Side-chain substitutions in a nanobody against a Methanocella Roadblock protein

The starting design was a 124-residue nanobody (VHH) that could not be placed with confidence on its target, a Roadblock/LAMTOR2 domain-containing protein from Methanocella. Every structure and binding outcome described here was computed, and nothing was measured.

Target sequence: MLKRILSDLVKVEGVSAAAIVGRDGFIIEHVSNIQMDVDALGAMASTSVGTSEAMGIELSKGNFEQVLVELEKGPIMLSLVTGNEILAIVAEPGSNLGRIRYEVKKNKDRIAAAL

Starting nanobody: AVQLQASGGGFVQPGGSLRLSCAASGFTRPPNGMGWFRQAPGKEREFVSYILMGIGITYYADSVKGRFTISRDNSKNTVYLQMNSLRAEDTATYYCAKLKYLTAFVTVSDVDYWGQGTQVTVSS

The two are predicted to dock like this:
């Protein structure tokens, strides 16, 4: 179940929320330890991924894989899970980005199978 | 059936204003990204503006920023394009569009459904 996989990701130290977002901006599933506007997350995550894909095409850098947005109050990491679904991770300042990237990579196949 | 019904085109003198509207119907889920493209004679169809229907964030082509304003009415699944300070180069057929995927770099390949065009003519 998607919700269980996302719950596992949120248990990673520093992770505040995890969501699966369609390329149309709609939330498919989410788990959060913080209050947040998940609809805004969905729309902005999908827009960010679409824009990053265009950058790859325009600069001849190939297909989009992941984008990391570093913000004053913590990073947001956006990864493609399938071709149509985005995993969004919202994390706290000072979180271990290497550990988060590893956990995302480890769980991509579980998420894809649950879709 | 899915329909995007556009209206509001017409003839106007330079410096004038027009308001276009586009109502969406027949979609299983309300569209999340709707907007406008335009095509002048002899030119390719180009992006004008779009809006994220759920949260109201807007995007504009550089050529129309500050002159055009896109807005929505979610109770009617309708988008509007207020076109002010119109110029001769704004003359085109304007097409309502529903996006398949959301992006800030919108091209014709991102469009899922097109409406019928409405003609806007700006001339003395």
């Amino acid at each position: 179940m998607l919700k269980r996989i996302l719950s596992d990701l949120v248990k990673v130290e520093g992770v505040s929320a995890a969501a699966i977002v369609g390329r149309d901006g709609f939330i498919i599933e989410h788990v959060s330890n913080i209050q947040m506007d998940v609809d805004a997350l969905g729309a902005m995550a999908s827009t960010s991924v679409g824009t990053s894909e265009a950058m790859g095409i325009e600069l001849s850098k190939g297909n989009f894989e992941q984008v990391l947005v570093e913000l004053e109050k913590g990073p947001i990491m956006l990864s493609l899970v399938t071709g149509n679904e985005i995993l969004a991770i919202v994390a706290e300042p000072g979180s271990n980005l290497g550990r988060i990237r590893y956990e995302v990579k480890k769980n991509k196949d579980r998420i894809a199978a649950a879709l | 059936a899915v329909q995007l019904q556009a209206s509001g085109g017409g003839f106007v003198q330079p410096g004038g204003s027009l308001r276009l509207s586009c109502a969406a119907s027949g979609f299983t889920r309300p569209p999340n990204g709707m907007g406008w493209f335009r095509q002048a004679p002899g030119k390719e169809r180009e992006f004008v503006s779009y809006i994220l229907m759920g949260i109201g964030i807007t995007y504009y082509a550089d050529s129309v920023k500050g002159r055009f304003t896109i807005s929505r009415d979610n109770s009617k699944n309708t988008v509007y394009l207020q076109m002010n300070s119109l110029r001769a180069e704004d003359t085109a057929t304007y097409y309502c569009a529903k996006l398949k995927y959301l992006t800030a770099f919108v091209t014709v390949s991102d469009v899922d459904y097109w409406g019928q065009g409405t003609q806007v003519t700006v001339s003395s």

Residues are numbered sequentially along each chain, not by an antibody scheme. Each design made one substitution in the running best, within the nanobody's binding loops, CDR1, CDR2 and CDR3.

The first design changed glycine 54 to threonine in CDR2. Without a reliable starting pose, the glycine had no contacts to assign. The substitution was predicted to boost binding and was carried forward. The nanobody now had a defined position, with Thr54 against Phe26 in a target loop. Threonine may have helped by supplying a side chain where glycine has none, or by making CDR2 less flexible.

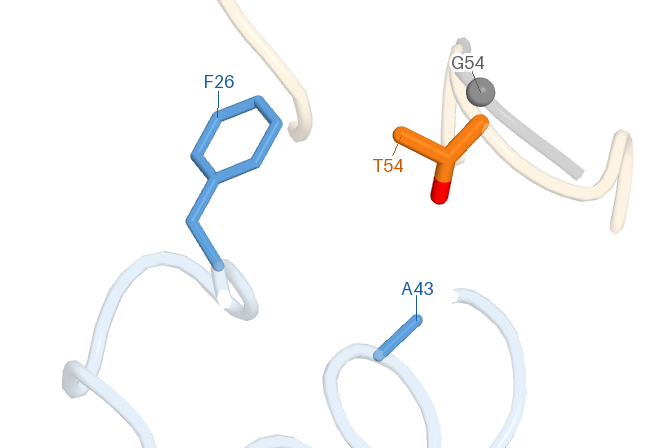
Glycine 54 to threonine near target Phe26 and Ala43, with the old residue in gray, the new in orange and the target's residues in blue. The close-ups each come from a single predicted structure, whose polar contacts are dashed; only those that persist from model to model count as bonds in the text.

In CDR3, Ala104 lay against Thr51 of a target helix and hydrogen-bonded to it through the backbone. Changing alanine 104 to leucine left predicted binding about the same, so alanine stayed. Leucine preserved those interactions and reached target Thr47. Nearby, binder Leu102 gained contact with target Ala43, while binder Phe105 lost target Ala54. The added bulk brought no evident net benefit.

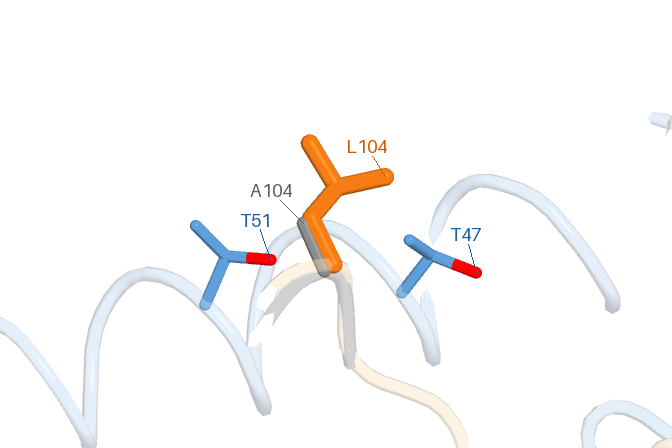
Alanine 104 to leucine, with target Thr47 and Thr51.

Leu102, also in CDR3, made a backbone-to-backbone hydrogen bond with target Arg23 and nestled among target Asp24, Ser46 and Thr47. The substitution of leucine 102 to tyrosine was computed to be strongly unfavorable and was dropped. The nanobody no longer had a dependable pose, possibly because the long, rigid ring could not fit where the target's loop meets its helix.

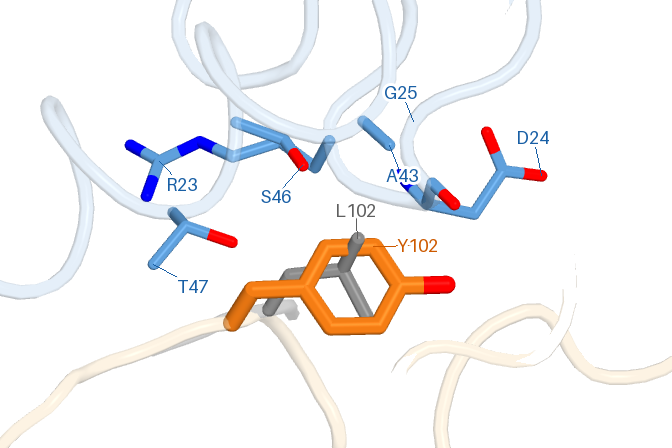
Leucine 102 to tyrosine, with target Arg23, Asp24, Ala43, Ser46 and Thr47.

The next design changed phenylalanine 105 to leucine, replacing a CDR3 ring that rested on target Thr51 and Ala54. The computed effect was neutral, and phenylalanine remained. Leucine touched the same residues, suggesting that this patch did not need an aromatic ring. Binder Tyr101 also gained a hydrogen bond to target Asn84, and binder Leu102 reached target Ala43.

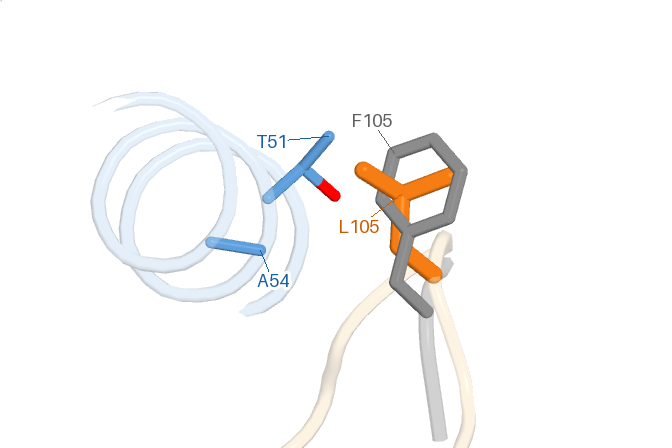
Phenylalanine 105 to leucine, with target Thr51 and Ala54.

In the running best, Tyr101 of CDR3 leaned on target Arg23. Changing tyrosine 101 to arginine was computed to be favorable, and this design became the running best. Arg101 still lay against Arg23, bringing positive charges close together, so its own contacts did not explain the gain. Binder Leu102 picked up target Ala43, but that had also happened in designs that were no better.

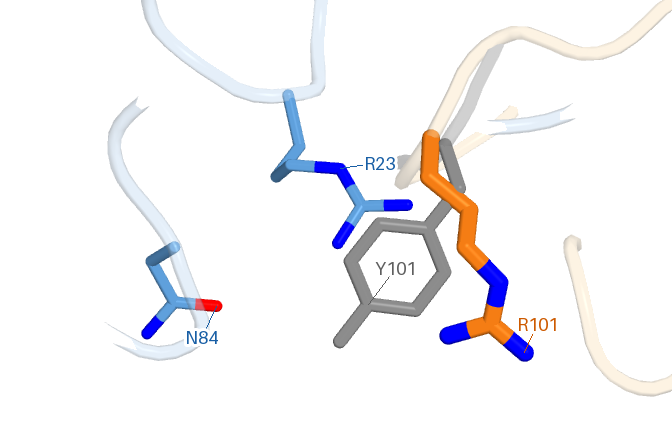
Tyrosine 101 to arginine, with target Arg23 and Asn84.

The same position, alongside target Arg23, was then changed from arginine 101 to leucine. This was predicted to diminish binding, so arginine was retained. Leucine removed the pairing of like charges but only grazed Arg23. Perhaps reach mattered more than charge here: arginines can stack their flat ends, especially when water screens the repulsion.

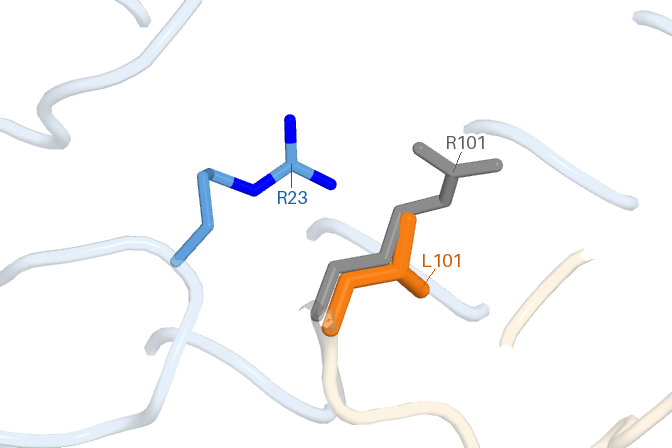
Arginine 101 to leucine, with target Arg23.

With Arg101 in place, alanine 104 to leucine was tried again, the alanine still touching target Thr51 and bonded to it through the backbone. Predicted binding was essentially unchanged, and the substitution was not kept. Leucine again held that bond and added target Thr47. A backbone interaction, available to either residue, may have been what counted at this position.

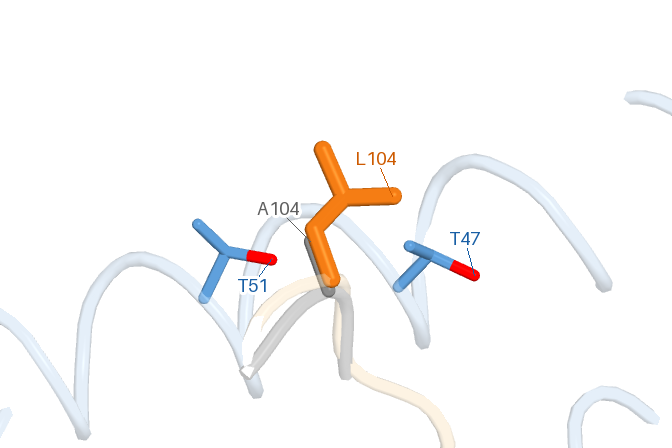
Alanine 104 to leucine, beside target Thr47 and Thr51.

Back in CDR2, Leu52 made only glancing contact with target Ala43 and Thr47. Changing leucine 52 to tryptophan was predicted to diminish binding sharply, and the running best stood. No reliable pose emerged. The large indole probably crowded the target helix, since light contact need not mean there is room to spare.

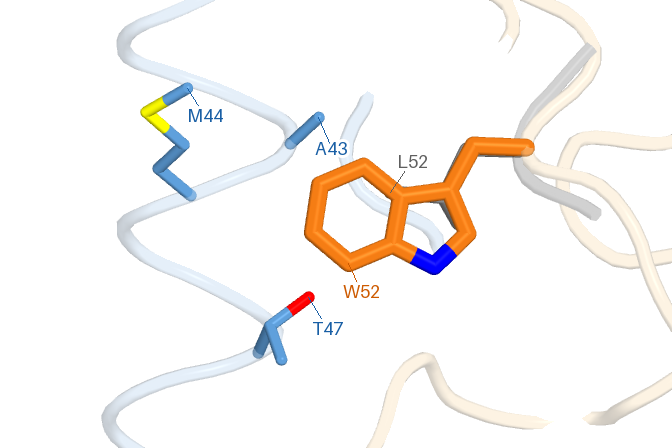
Leucine 52 to tryptophan, with target Ala43, Met44 and Thr47.

Another design changed leucine 102 to valine. By now the leucine touched target Asp24, Ala43, Ser46 and Thr47, besides its backbone bond to target Arg23. The substitution was computed to be unfavorable and was set aside. Valine lost Ala43 while keeping the rest, which suggests that it was too short to span the site.

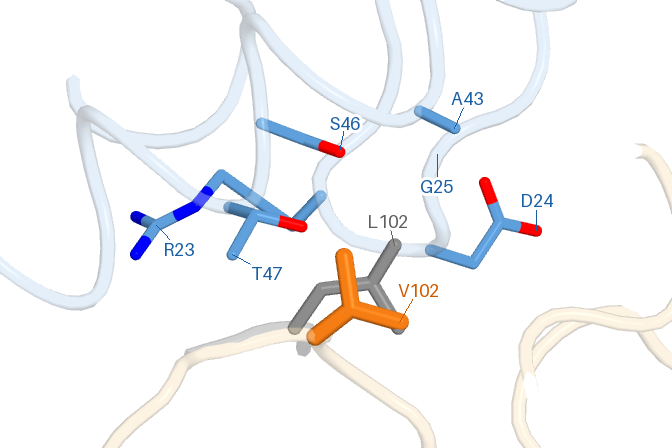
Leucine 102 to valine, with target Arg23, Asp24, Ala43, Ser46 and Thr47.

Tyr59 in CDR2 just brushed target Thr47. Changing tyrosine 59 to serine made little difference to predicted binding, and tyrosine stayed. Serine had no consistent contact with the target, so the ring had probably contributed little to the interface.

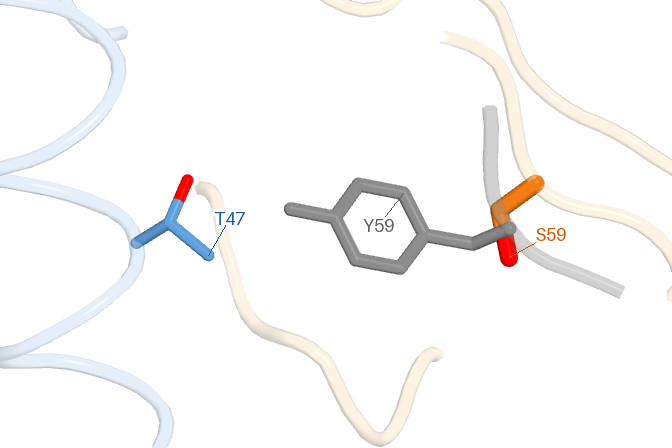
Tyrosine 59 to serine, with target Thr47.

Next came leucine 52 to isoleucine, at the CDR2 position that skimmed target Ala43 and Thr47. The substitution was predicted to boost binding and joined the running best. Ile52 settled against Ala43, although binder Ile55 lost its contact with target Ala40. Isoleucine is the same size as leucine but branches nearer the backbone, a shape that may have met the small alanine more snugly without tryptophan's bulk.

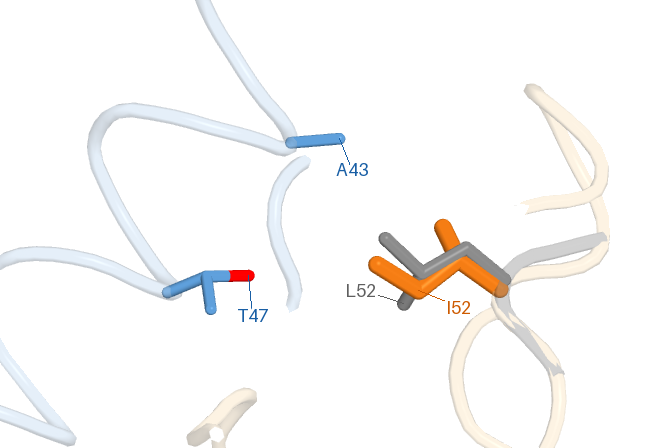
Leucine 52 to isoleucine, with target Ala43 and Thr47.

On this background, leucine 102 to valine was repeated. The leucine still bonded to target Arg23 and lay among target Asp24, Ala43, Ser46 and Thr47. This time the change was computed to be strongly unfavorable, and leucine was kept. Valine again lost only Ala43, so the contacts did not reveal why the penalty was larger.

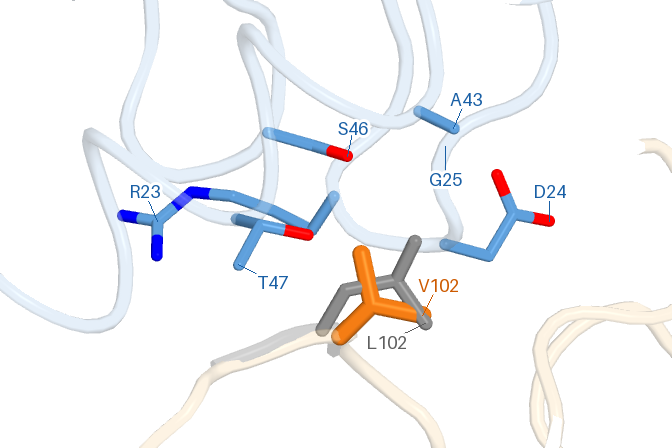
Leucine 102 to valine, among target Arg23, Asp24, Ala43, Ser46 and Thr47.

Starting from those same contacts, the following design changed leucine 102 to isoleucine. It was predicted to diminish binding greatly and was discarded. Isoleucine held the backbone bond and touched target Asp24, Ala43 and Ser46, but missed Thr47. With valine, isoleucine and tyrosine all faring worse, the site appeared to select for leucine's particular length and branching.

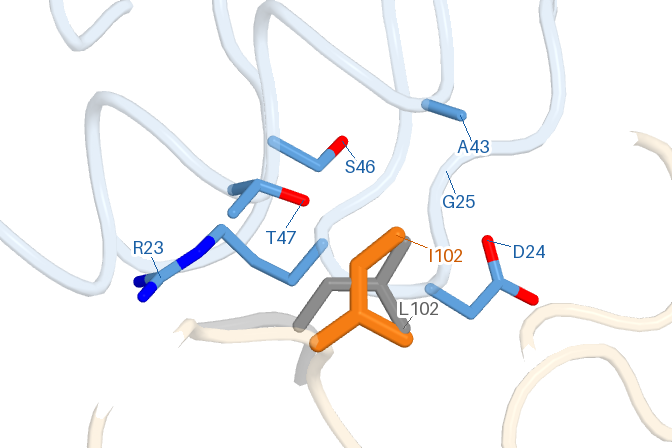
Leucine 102 to isoleucine, with target Arg23, Asp24, Ala43, Ser46 and Thr47.

Binder Thr54 rested on target Phe26, and changing threonine 54 to valine exchanged its hydroxyl for a methyl group. The exchange was computed to be unfavorable, leaving threonine in place. Valine kept Phe26 and added target Asp39, while binder Ile55 regained target Ala40. Despite the wider contact, a nonpolar group near the charged aspartate may have been less suitable than a hydroxyl that can interact with water.

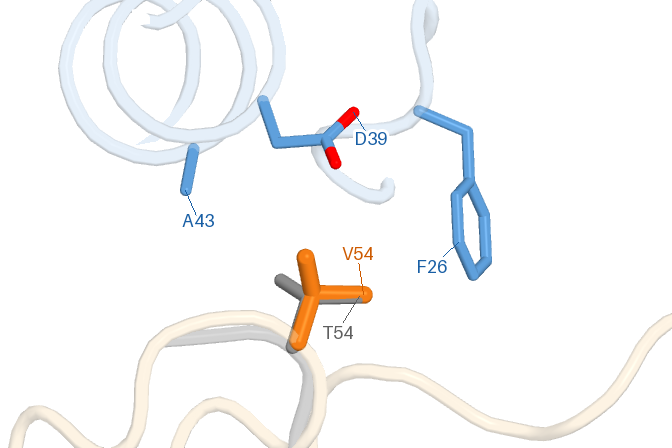
Threonine 54 to valine, with target Phe26, Asp39 and Ala43.

In CDR1, Asn32 hydrogen-bonded to the backbone of target Asp24 and sat against target Phe26. Changing asparagine 32 to glycine was predicted to diminish binding, so asparagine remained. Glycine had only a faint contact with Asp24. Losing the hydrogen bond and the ring contact was the likely cost, perhaps along with a looser loop.

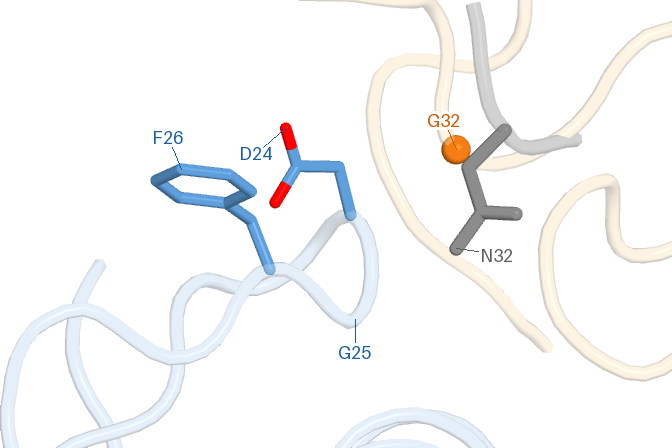
Asparagine 32 to glycine, with target Asp24, Gly25 and Phe26.

The substitution of threonine 54 to serine removed a methyl group from the residue lying on target Phe26. Predicted binding held about level, and threonine was retained. Serine only lightly touched target Phe26 and Ala43. Because serine matched threonine while valine and glycine fell short, the hydroxyl seemed more important than close packing, although no hydrogen bond from it to the target was seen.

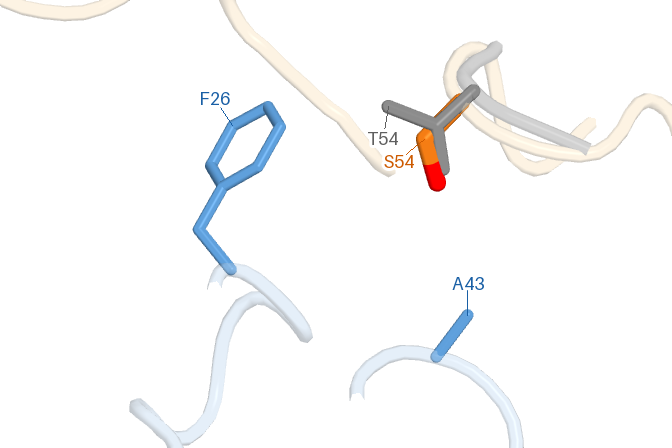
Threonine 54 to serine, with target Phe26 and Ala43.

The best design overall combined glycine 54 to threonine, tyrosine 101 to arginine and leucine 52 to isoleucine. Together they were predicted to boost binding greatly over the start, and the modelled interface was moderately confident.

Final nanobody: AVQLQASGGGFVQPGGSLRLSCAASGFTRPPNGMGWFRQAPGKEREFVSYIIMTIGITYYADSVKGRFTISRDNSKNTVYLQMNSLRAEDTATYYCAKLKRLTAFVTVSDVDYWGQGTQVTVSS

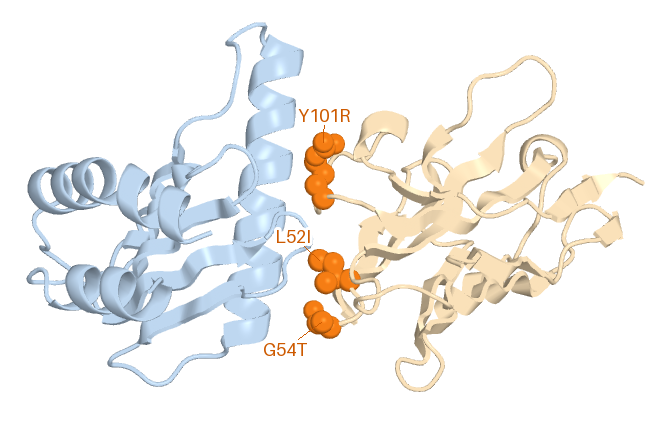
The whole final complex, with the target in pale blue, the nanobody in pale orange and the side chains that differ from the start as orange spheres.

For this target, the predictions favored a binder covering both the loop from Arg23 to Phe26 and the helical surface from Asp39 to Ala54. Binder Leu102 bridged those regions, and no tested replacement matched it. Around it, the preferred binder residues were isoleucine at 52, a small hydroxyl-bearing side chain at 54, a hydrogen-bonding asparagine at 32 and arginine at 101, despite the neighboring positive charge.

Other modelled contacts went untested: binder Arg29 formed a salt bridge with target Asp24, binder Ile55 lay against target Asp39, Ala43 and Met44, and binder Thr103 hydrogen-bonded to the target backbone at Gly50 and Thr51. The binder had some latitude elsewhere, accepting alanine or leucine at 104, phenylalanine or leucine at 105, and tyrosine or serine at 59. The predictions argued against bulky aromatics at 52 or 102, valine or isoleucine at 102, valine at 54, leucine at 101, and glycine at 32 or 54.